Client: The target is a Bacteroidota protein annotated as polyketide cyclase / dehydrase and lipid transport: MKPINNSAPVKAEKSIIINSDIDKVWQILTDIDNWSNWNSDISKSKINGEIRKAQTFDWKTGGTKLHSEIHTYNPKNKFGWTGKVLGVYAIHNWNLTETENGTTVLVAESMEGFLAKLFRKSFQKTLENGMTNWLELMKKECEK

The starting nanobody is: EVQLVESGGGLVQAGGSLRLSCVASGIDSNLPFMAWYRQPPGNERDWVATINGDEAKAADSVKGRFTVSRDNAKNTLYLQMNSLEPEDTATYYCWDFMEDIWGQGTLVTVSS

How does it sit?

Consultant: All structures and binding effects here are computed, not measured. Numbering each chain sequentially, the binder's Phe33, Trp47 and CDR2 cover a greasy, mostly helical target patch: Phe114, Leu115, Leu118, Phe119 and Phe123. CDR3 reaches the target's strand residues Lys60, Thr64, Lys65, Val85 and Val88, while framework aromatics meet its loop residue Leu86.

Client: Binder Glu55 rests on target Phe119. Could mutating it to Asp cost some grip?

Consultant: No, the predicted grip stays about the same. The shorter acid still reaches Phe119, and the starting design remains the running best.

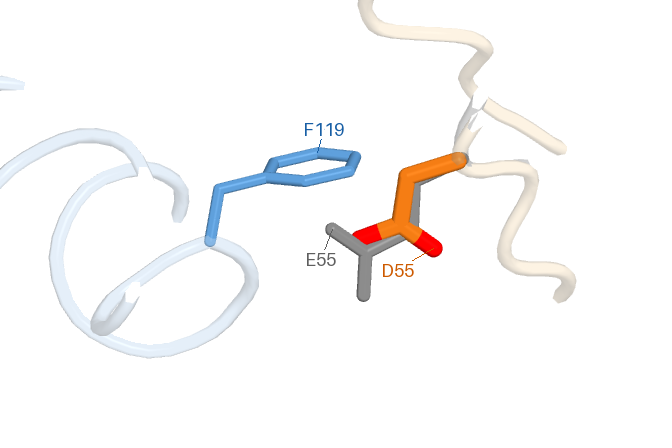
Glu55 to Asp beside target Phe119, with the old side chain gray, the new orange and target residues blue. These views use one predicted model apiece and draw its polar contacts as dashes; the discussion ignores those that don't recur across predictions.

Client: Phe33 in CDR1 touches target Leu115, Phe119 and Phe123. Would Ile there disrupt binding?

Consultant: No, it enhances predicted binding and is kept. Ile33 retains only the Phe123 contact, so the contacts don't explain the gain.

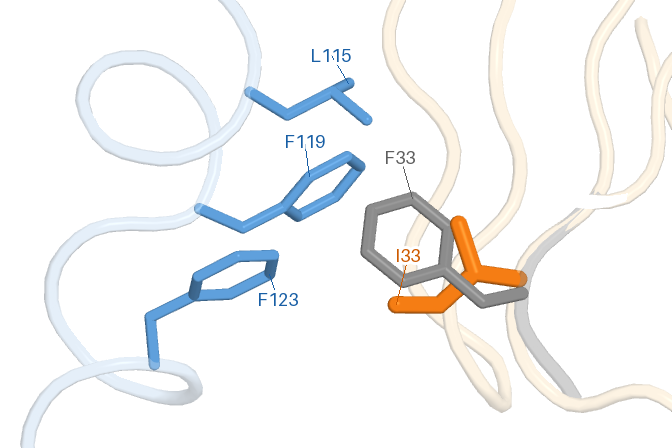
Phe33 to Ile, with target Leu115, Phe119 and Phe123.

Client: Asn52 touches target Phe119 and hydrogen-bonds to Ser122; Asp100 grazes target Val85 and Leu86. Do Asn52 to Leu and Asp100 to Gln improve binding?

Consultant: Yes, predicted binding rises, and both carry forward. Leu52 lies against target Phe119, Ser122 and Phe123, while Gln100 meets Val85 and hydrogen-bonds to Leu86's backbone. Binder Lys57 also bonds to target Leu118's backbone. Leucine's greasiness and glutamine's reach may both help.

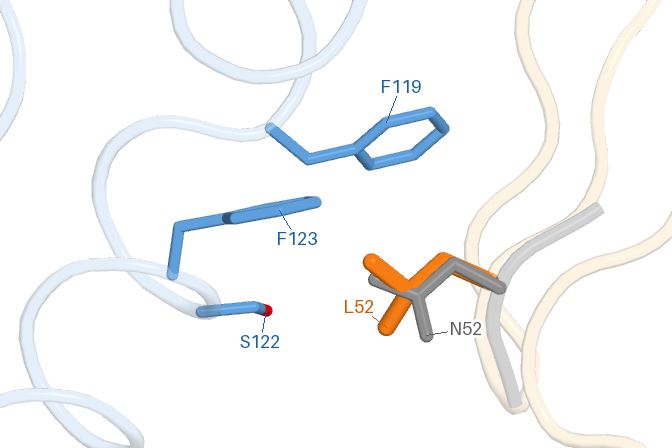
Asn52 to Leu, with target Phe119, Ser122 and Phe123.

Client: In CDR3, Phe97 contacts target Thr64, Val85, Val88, Leu115 and Phe123; Met98 touches target Gly63 and Thr64 and pairs backbones with Lys65; Glu99 salt-bridges target Lys60. What follows from Phe97 to Val, Met98 to Ser and Glu99 to Trp?

Consultant: Modelled binding weakens, so the running best stands. Val97 only brushes the target and Trp99 forfeits the salt bridge, losses that probably outweigh Ser98's new bond to target Gly63's backbone.

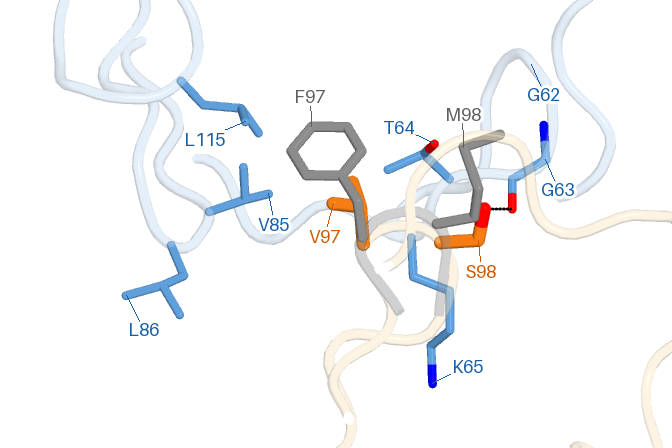
Phe97 to Val and Met98 to Ser, near target Gly63, Thr64, Val85 and Leu115.

Client: Asp28 has no steady contact, Glu55 touches target Phe119, and Met98 lies along target Gly63 to Lys65. Could Asp28 to Lys, Glu55 to Asp and Met98 to His loosen the grip?

Consultant: No, the computed grip tightens, and all three stay. His98 keeps the backbone pairing and hydrogen-bonds to target Thr64, Lys28 skims target Gly63, and Asp55 still meets Phe119. The histidine's bond may help, but no variant isolates it.

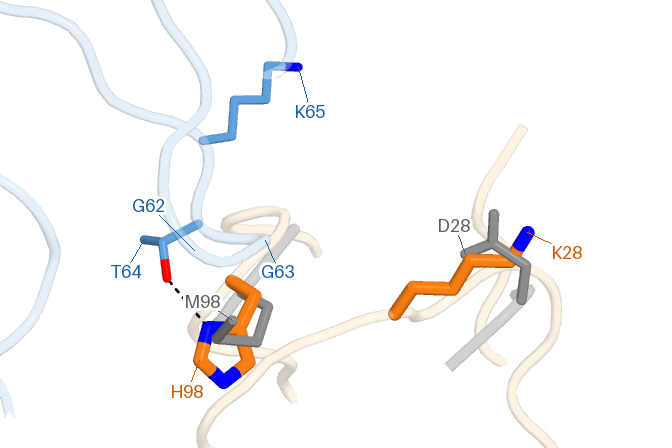
Met98 to His and Asp28 to Lys, near target Gly63, Thr64 and Lys65.

Client: Ile33 touches target Phe123, and Thr50 in CDR2 touches target Phe119. Would Ile33 to Leu with Thr50 to Ile disrupt binding?

Consultant: No, predicted binding improves, making this the running best. Leu33 adds target Leu115, and Ile50 adds target Phe114 and Leu115. Together they seem to cover the greasy patch more fully.

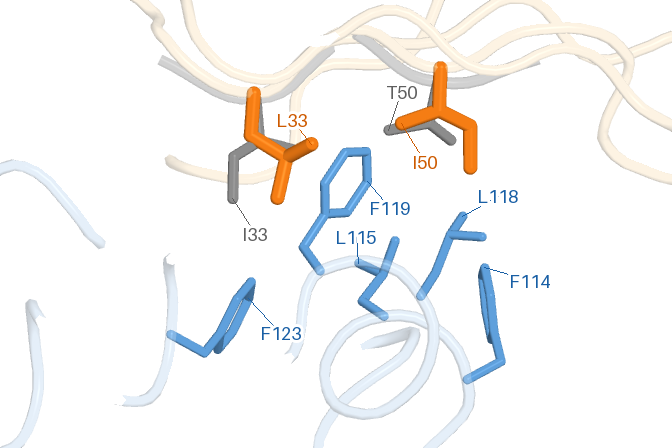
Thr50 to Ile and Ile33 to Leu, with target Phe114, Leu115, Phe119 and Phe123.

Client: Leu52 rests on target Phe119, and Lys57 on target Leu118 and Phe119. Do Leu52 to Gly and Lys57 to Tyr help?

Consultant: No, this variant is predicted to bind far worse. Tyr57 keeps lysine's partners, but Gly52 hardly reaches Phe119, and binder Trp47 and Asp55 each lose a contact. Removing leucine's side chain plausibly leaves a gap.

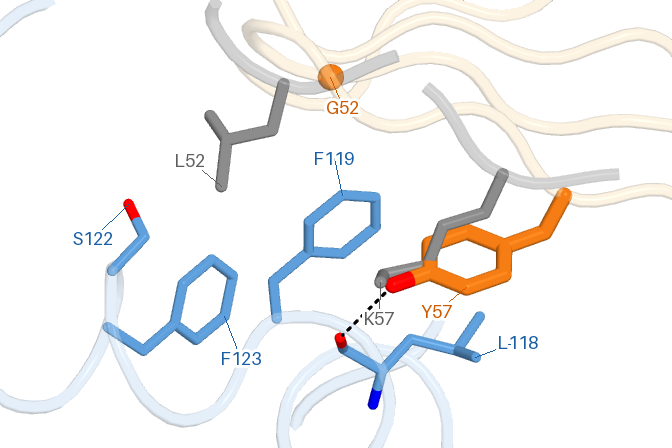
Lys57 to Tyr and Leu52 to Gly, near target Leu118 and Phe119.

Client: Asp55 meets target Phe119, and Phe97 spans the target's strands and helical patch. What is the consequence of mutating both to Leu?

Consultant: Computed binding becomes much weaker. No reliable bound arrangement emerges, so contacts cannot say why.

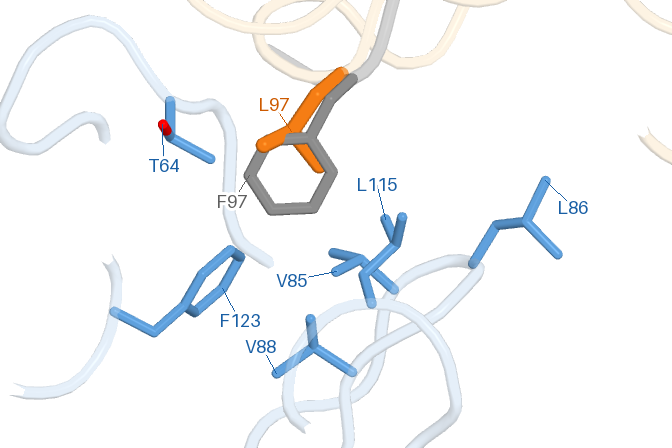
Phe97 to Leu, overlaid on the earlier design's pose, near target Val85, Val88 and Leu115.

Client: Could simply returning Asp55 to Glu, against target Phe119, cost some grip?

Consultant: No, the expected grip is about unchanged, and Asp55 stays. Glu55 also touches Phe119, suggesting again that either acid fits.

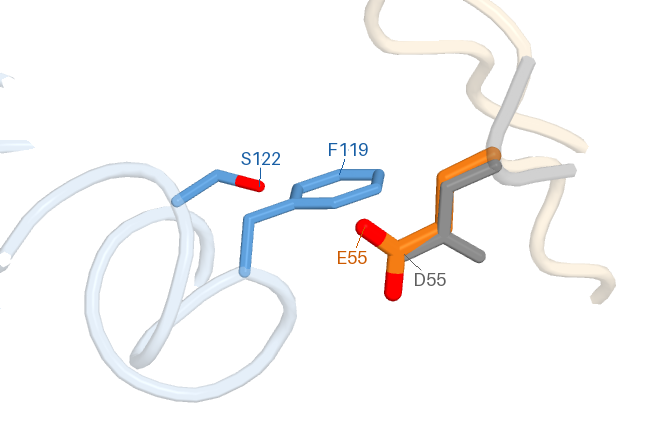
Asp55 to Glu, with target Phe119 and Ser122.

Client: Ile50 contacts target Phe114, Leu115 and Phe119, while Phe97 bridges the strands and helical patch. Would Ile50 to Val with Phe97 to Leu disrupt binding?

Consultant: Yes, predicted binding falls below the running best. Val50 loses target Phe114, and Leu97 holds only target Val85. Both smaller side chains probably underfill their sites.

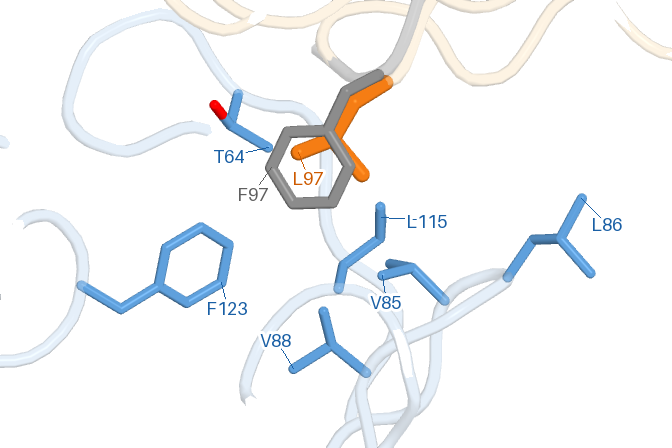
Phe97 to Leu, near target Val85, Val88, Leu115 and Phe123.

Client: Leu33 touches target Leu115 and Phe123; Glu99 now salt-bridges target Lys60 and Lys65. Do Leu33 to His and Glu99 to Asp improve binding?

Consultant: No, modelled binding is far worse. His33 makes no lasting contact, and Asp99 reaches only Lys65. Histidine may be too polar for that patch, and aspartate too short for both lysines.

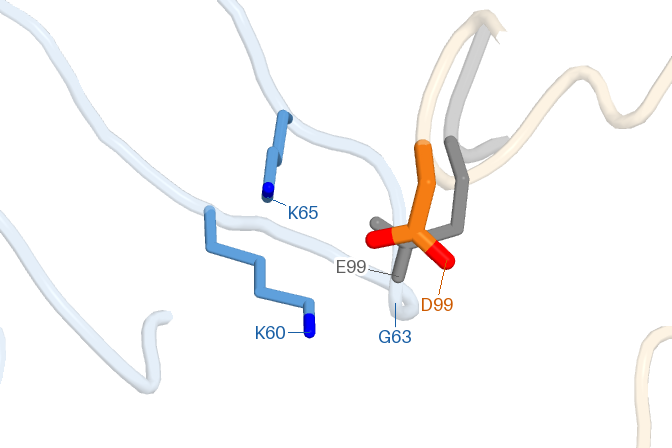
Glu99 to Asp, with target Lys60, Gly63 and Lys65.

Client: Lys57 lies on target Leu118 and Phe119; Gln100 touches target Val85 and bonds to Leu86's backbone. What does mutating both to Ile do?

Consultant: Predicted binding weakens sharply. Ile57 keeps its partners, though binder Trp47 loses Leu118. Ile100 touches target Lys65 and Val85, but its side chain cannot hydrogen-bond, which may explain part of the loss.

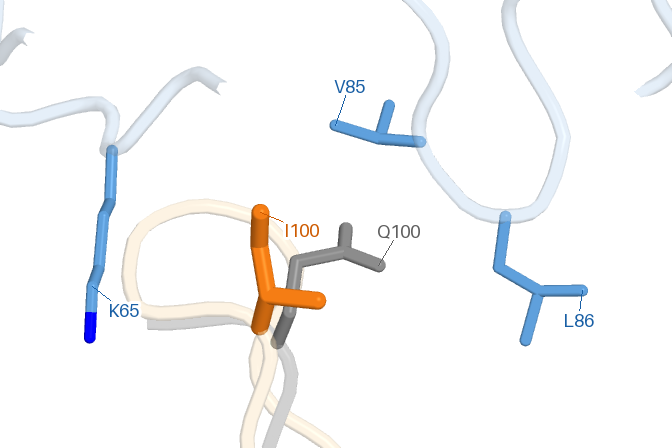
Gln100 to Ile, with target Lys65, Val85 and Leu86.

Client: Leu52 sits on target Phe119, and Phe97 reaches from target Val85 to Phe123. Could Leu52 to Lys with Phe97 to Leu loosen the grip?

Consultant: Yes, the computed grip loosens greatly. Lys52 adds target Phe123 and a hydrogen bond to Ser122, yet Leu97 again keeps only Val85. Losing the ring and putting a charge beside greasy residues could both hurt.

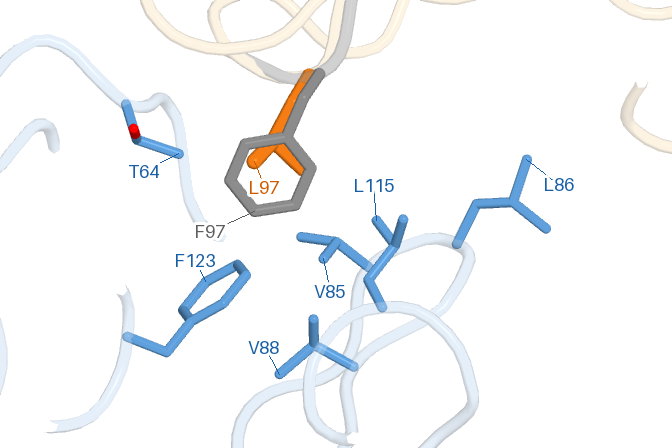
Phe97 to Leu, beside target Thr64, Val85, Val88 and Phe123.

Client: Ile50, Leu52 and Lys57 surround target Phe119. Would Ile50 to Val, Leu52 to Phe and Lys57 to Ser disrupt binding?

Consultant: Yes, predicted binding suffers. Phe52 gains target Ser122 and Phe123, but Val50 loses target Phe114 and Ser57 loses Phe119. The larger ring apparently cannot offset two shortened neighbors.

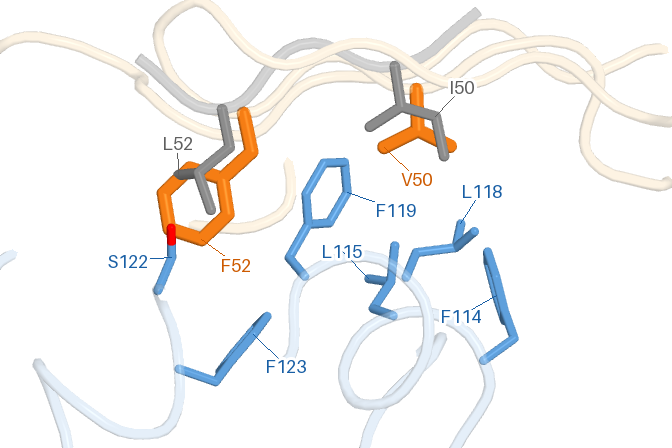
Ile50 to Val and Leu52 to Phe, near target Phe114, Phe119, Ser122 and Phe123.

Client: Leu33 and Ile50 cover the helical patch, and Trp95 touches target Leu86 and Leu115. Do Leu33 to Arg, Ile50 to Val and Trp95 to Leu help?

Consultant: No, expected binding drops steeply. Arg33 only grazes the target, Val50 and Leu95 lose Leu115, and binder Phe97 leaves the strand residues. Added charge and lost bulk likely unsettle the hydrophobic center.

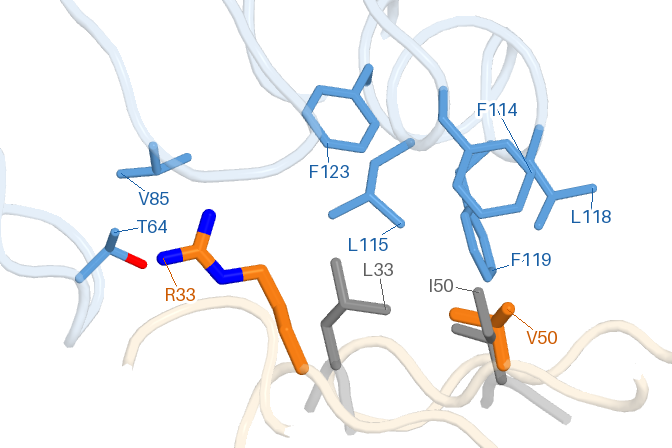
Ile50 to Val and Leu33 to Arg, near target Val85, Phe114, Leu115 and Phe123.

Client: Ile50 and Phe97 both touch target Leu115, among others. What consequence does Ile50 to Arg with Phe97 to Leu have?

Consultant: Predicted binding becomes far weaker, with no dependable placement on the target. Burying arginine may be costly, but there are no contacts to confirm that.

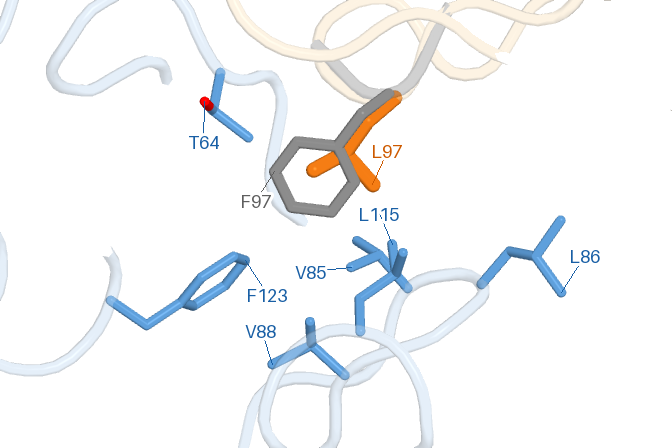
Phe97 to Leu, superimposed on the earlier design's pose, near target Val85, Leu115 and Phe123.

Client: Which design is best overall?

Consultant: The one carrying Lys28, Leu33, Ile50, Leu52, Asp55, His98 and Gln100. Its interface is confidently modelled, and it is predicted to bind far better than the start: EVQLVESGGGLVQAGGSLRLSCVASGIKSNLPLMAWYRQPPGNERDWVAIILGDDAKAADSVKGRFTVSRDNAKNTLYLQMNSLEPEDTATYYCWDFHEQIWGQGTLVTVSS

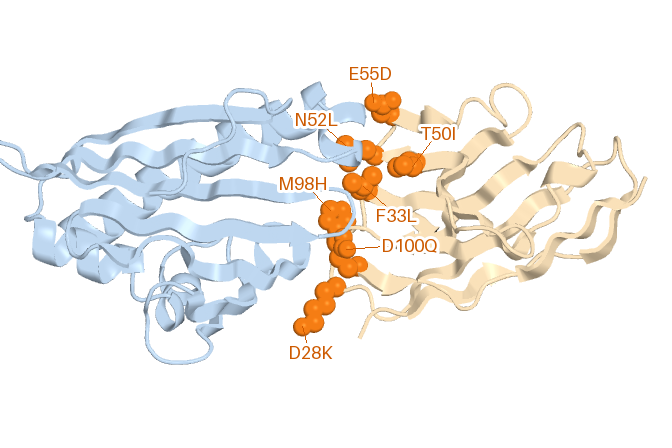
The final complex, target pale blue and binder pale orange, with side chains that differ from the start as orange spheres.

Client: What does this target want from a binder?

Consultant: The predictions favor aliphatic side chains at binder positions 33, 50 and 52 against the helical patch, with aromatic Trp95 and Phe97 at the center and framework Trp47 and Trp102 alongside. Near the target's strands they favor polar partners: His98 for Thr64, the long acid Glu99 for Lys60 and Lys65, and Gln100 for Leu86's backbone. Binder position 55 accepts either acid.

They disfavor shrinking binder residues 50, 52, 95 or 97, putting histidine or arginine at 33 or positive charge at 50 or 52, and replacing Lys57, Glu99 or Gln100. Those mutations all came in combinations, so their individual costs remain uncertain.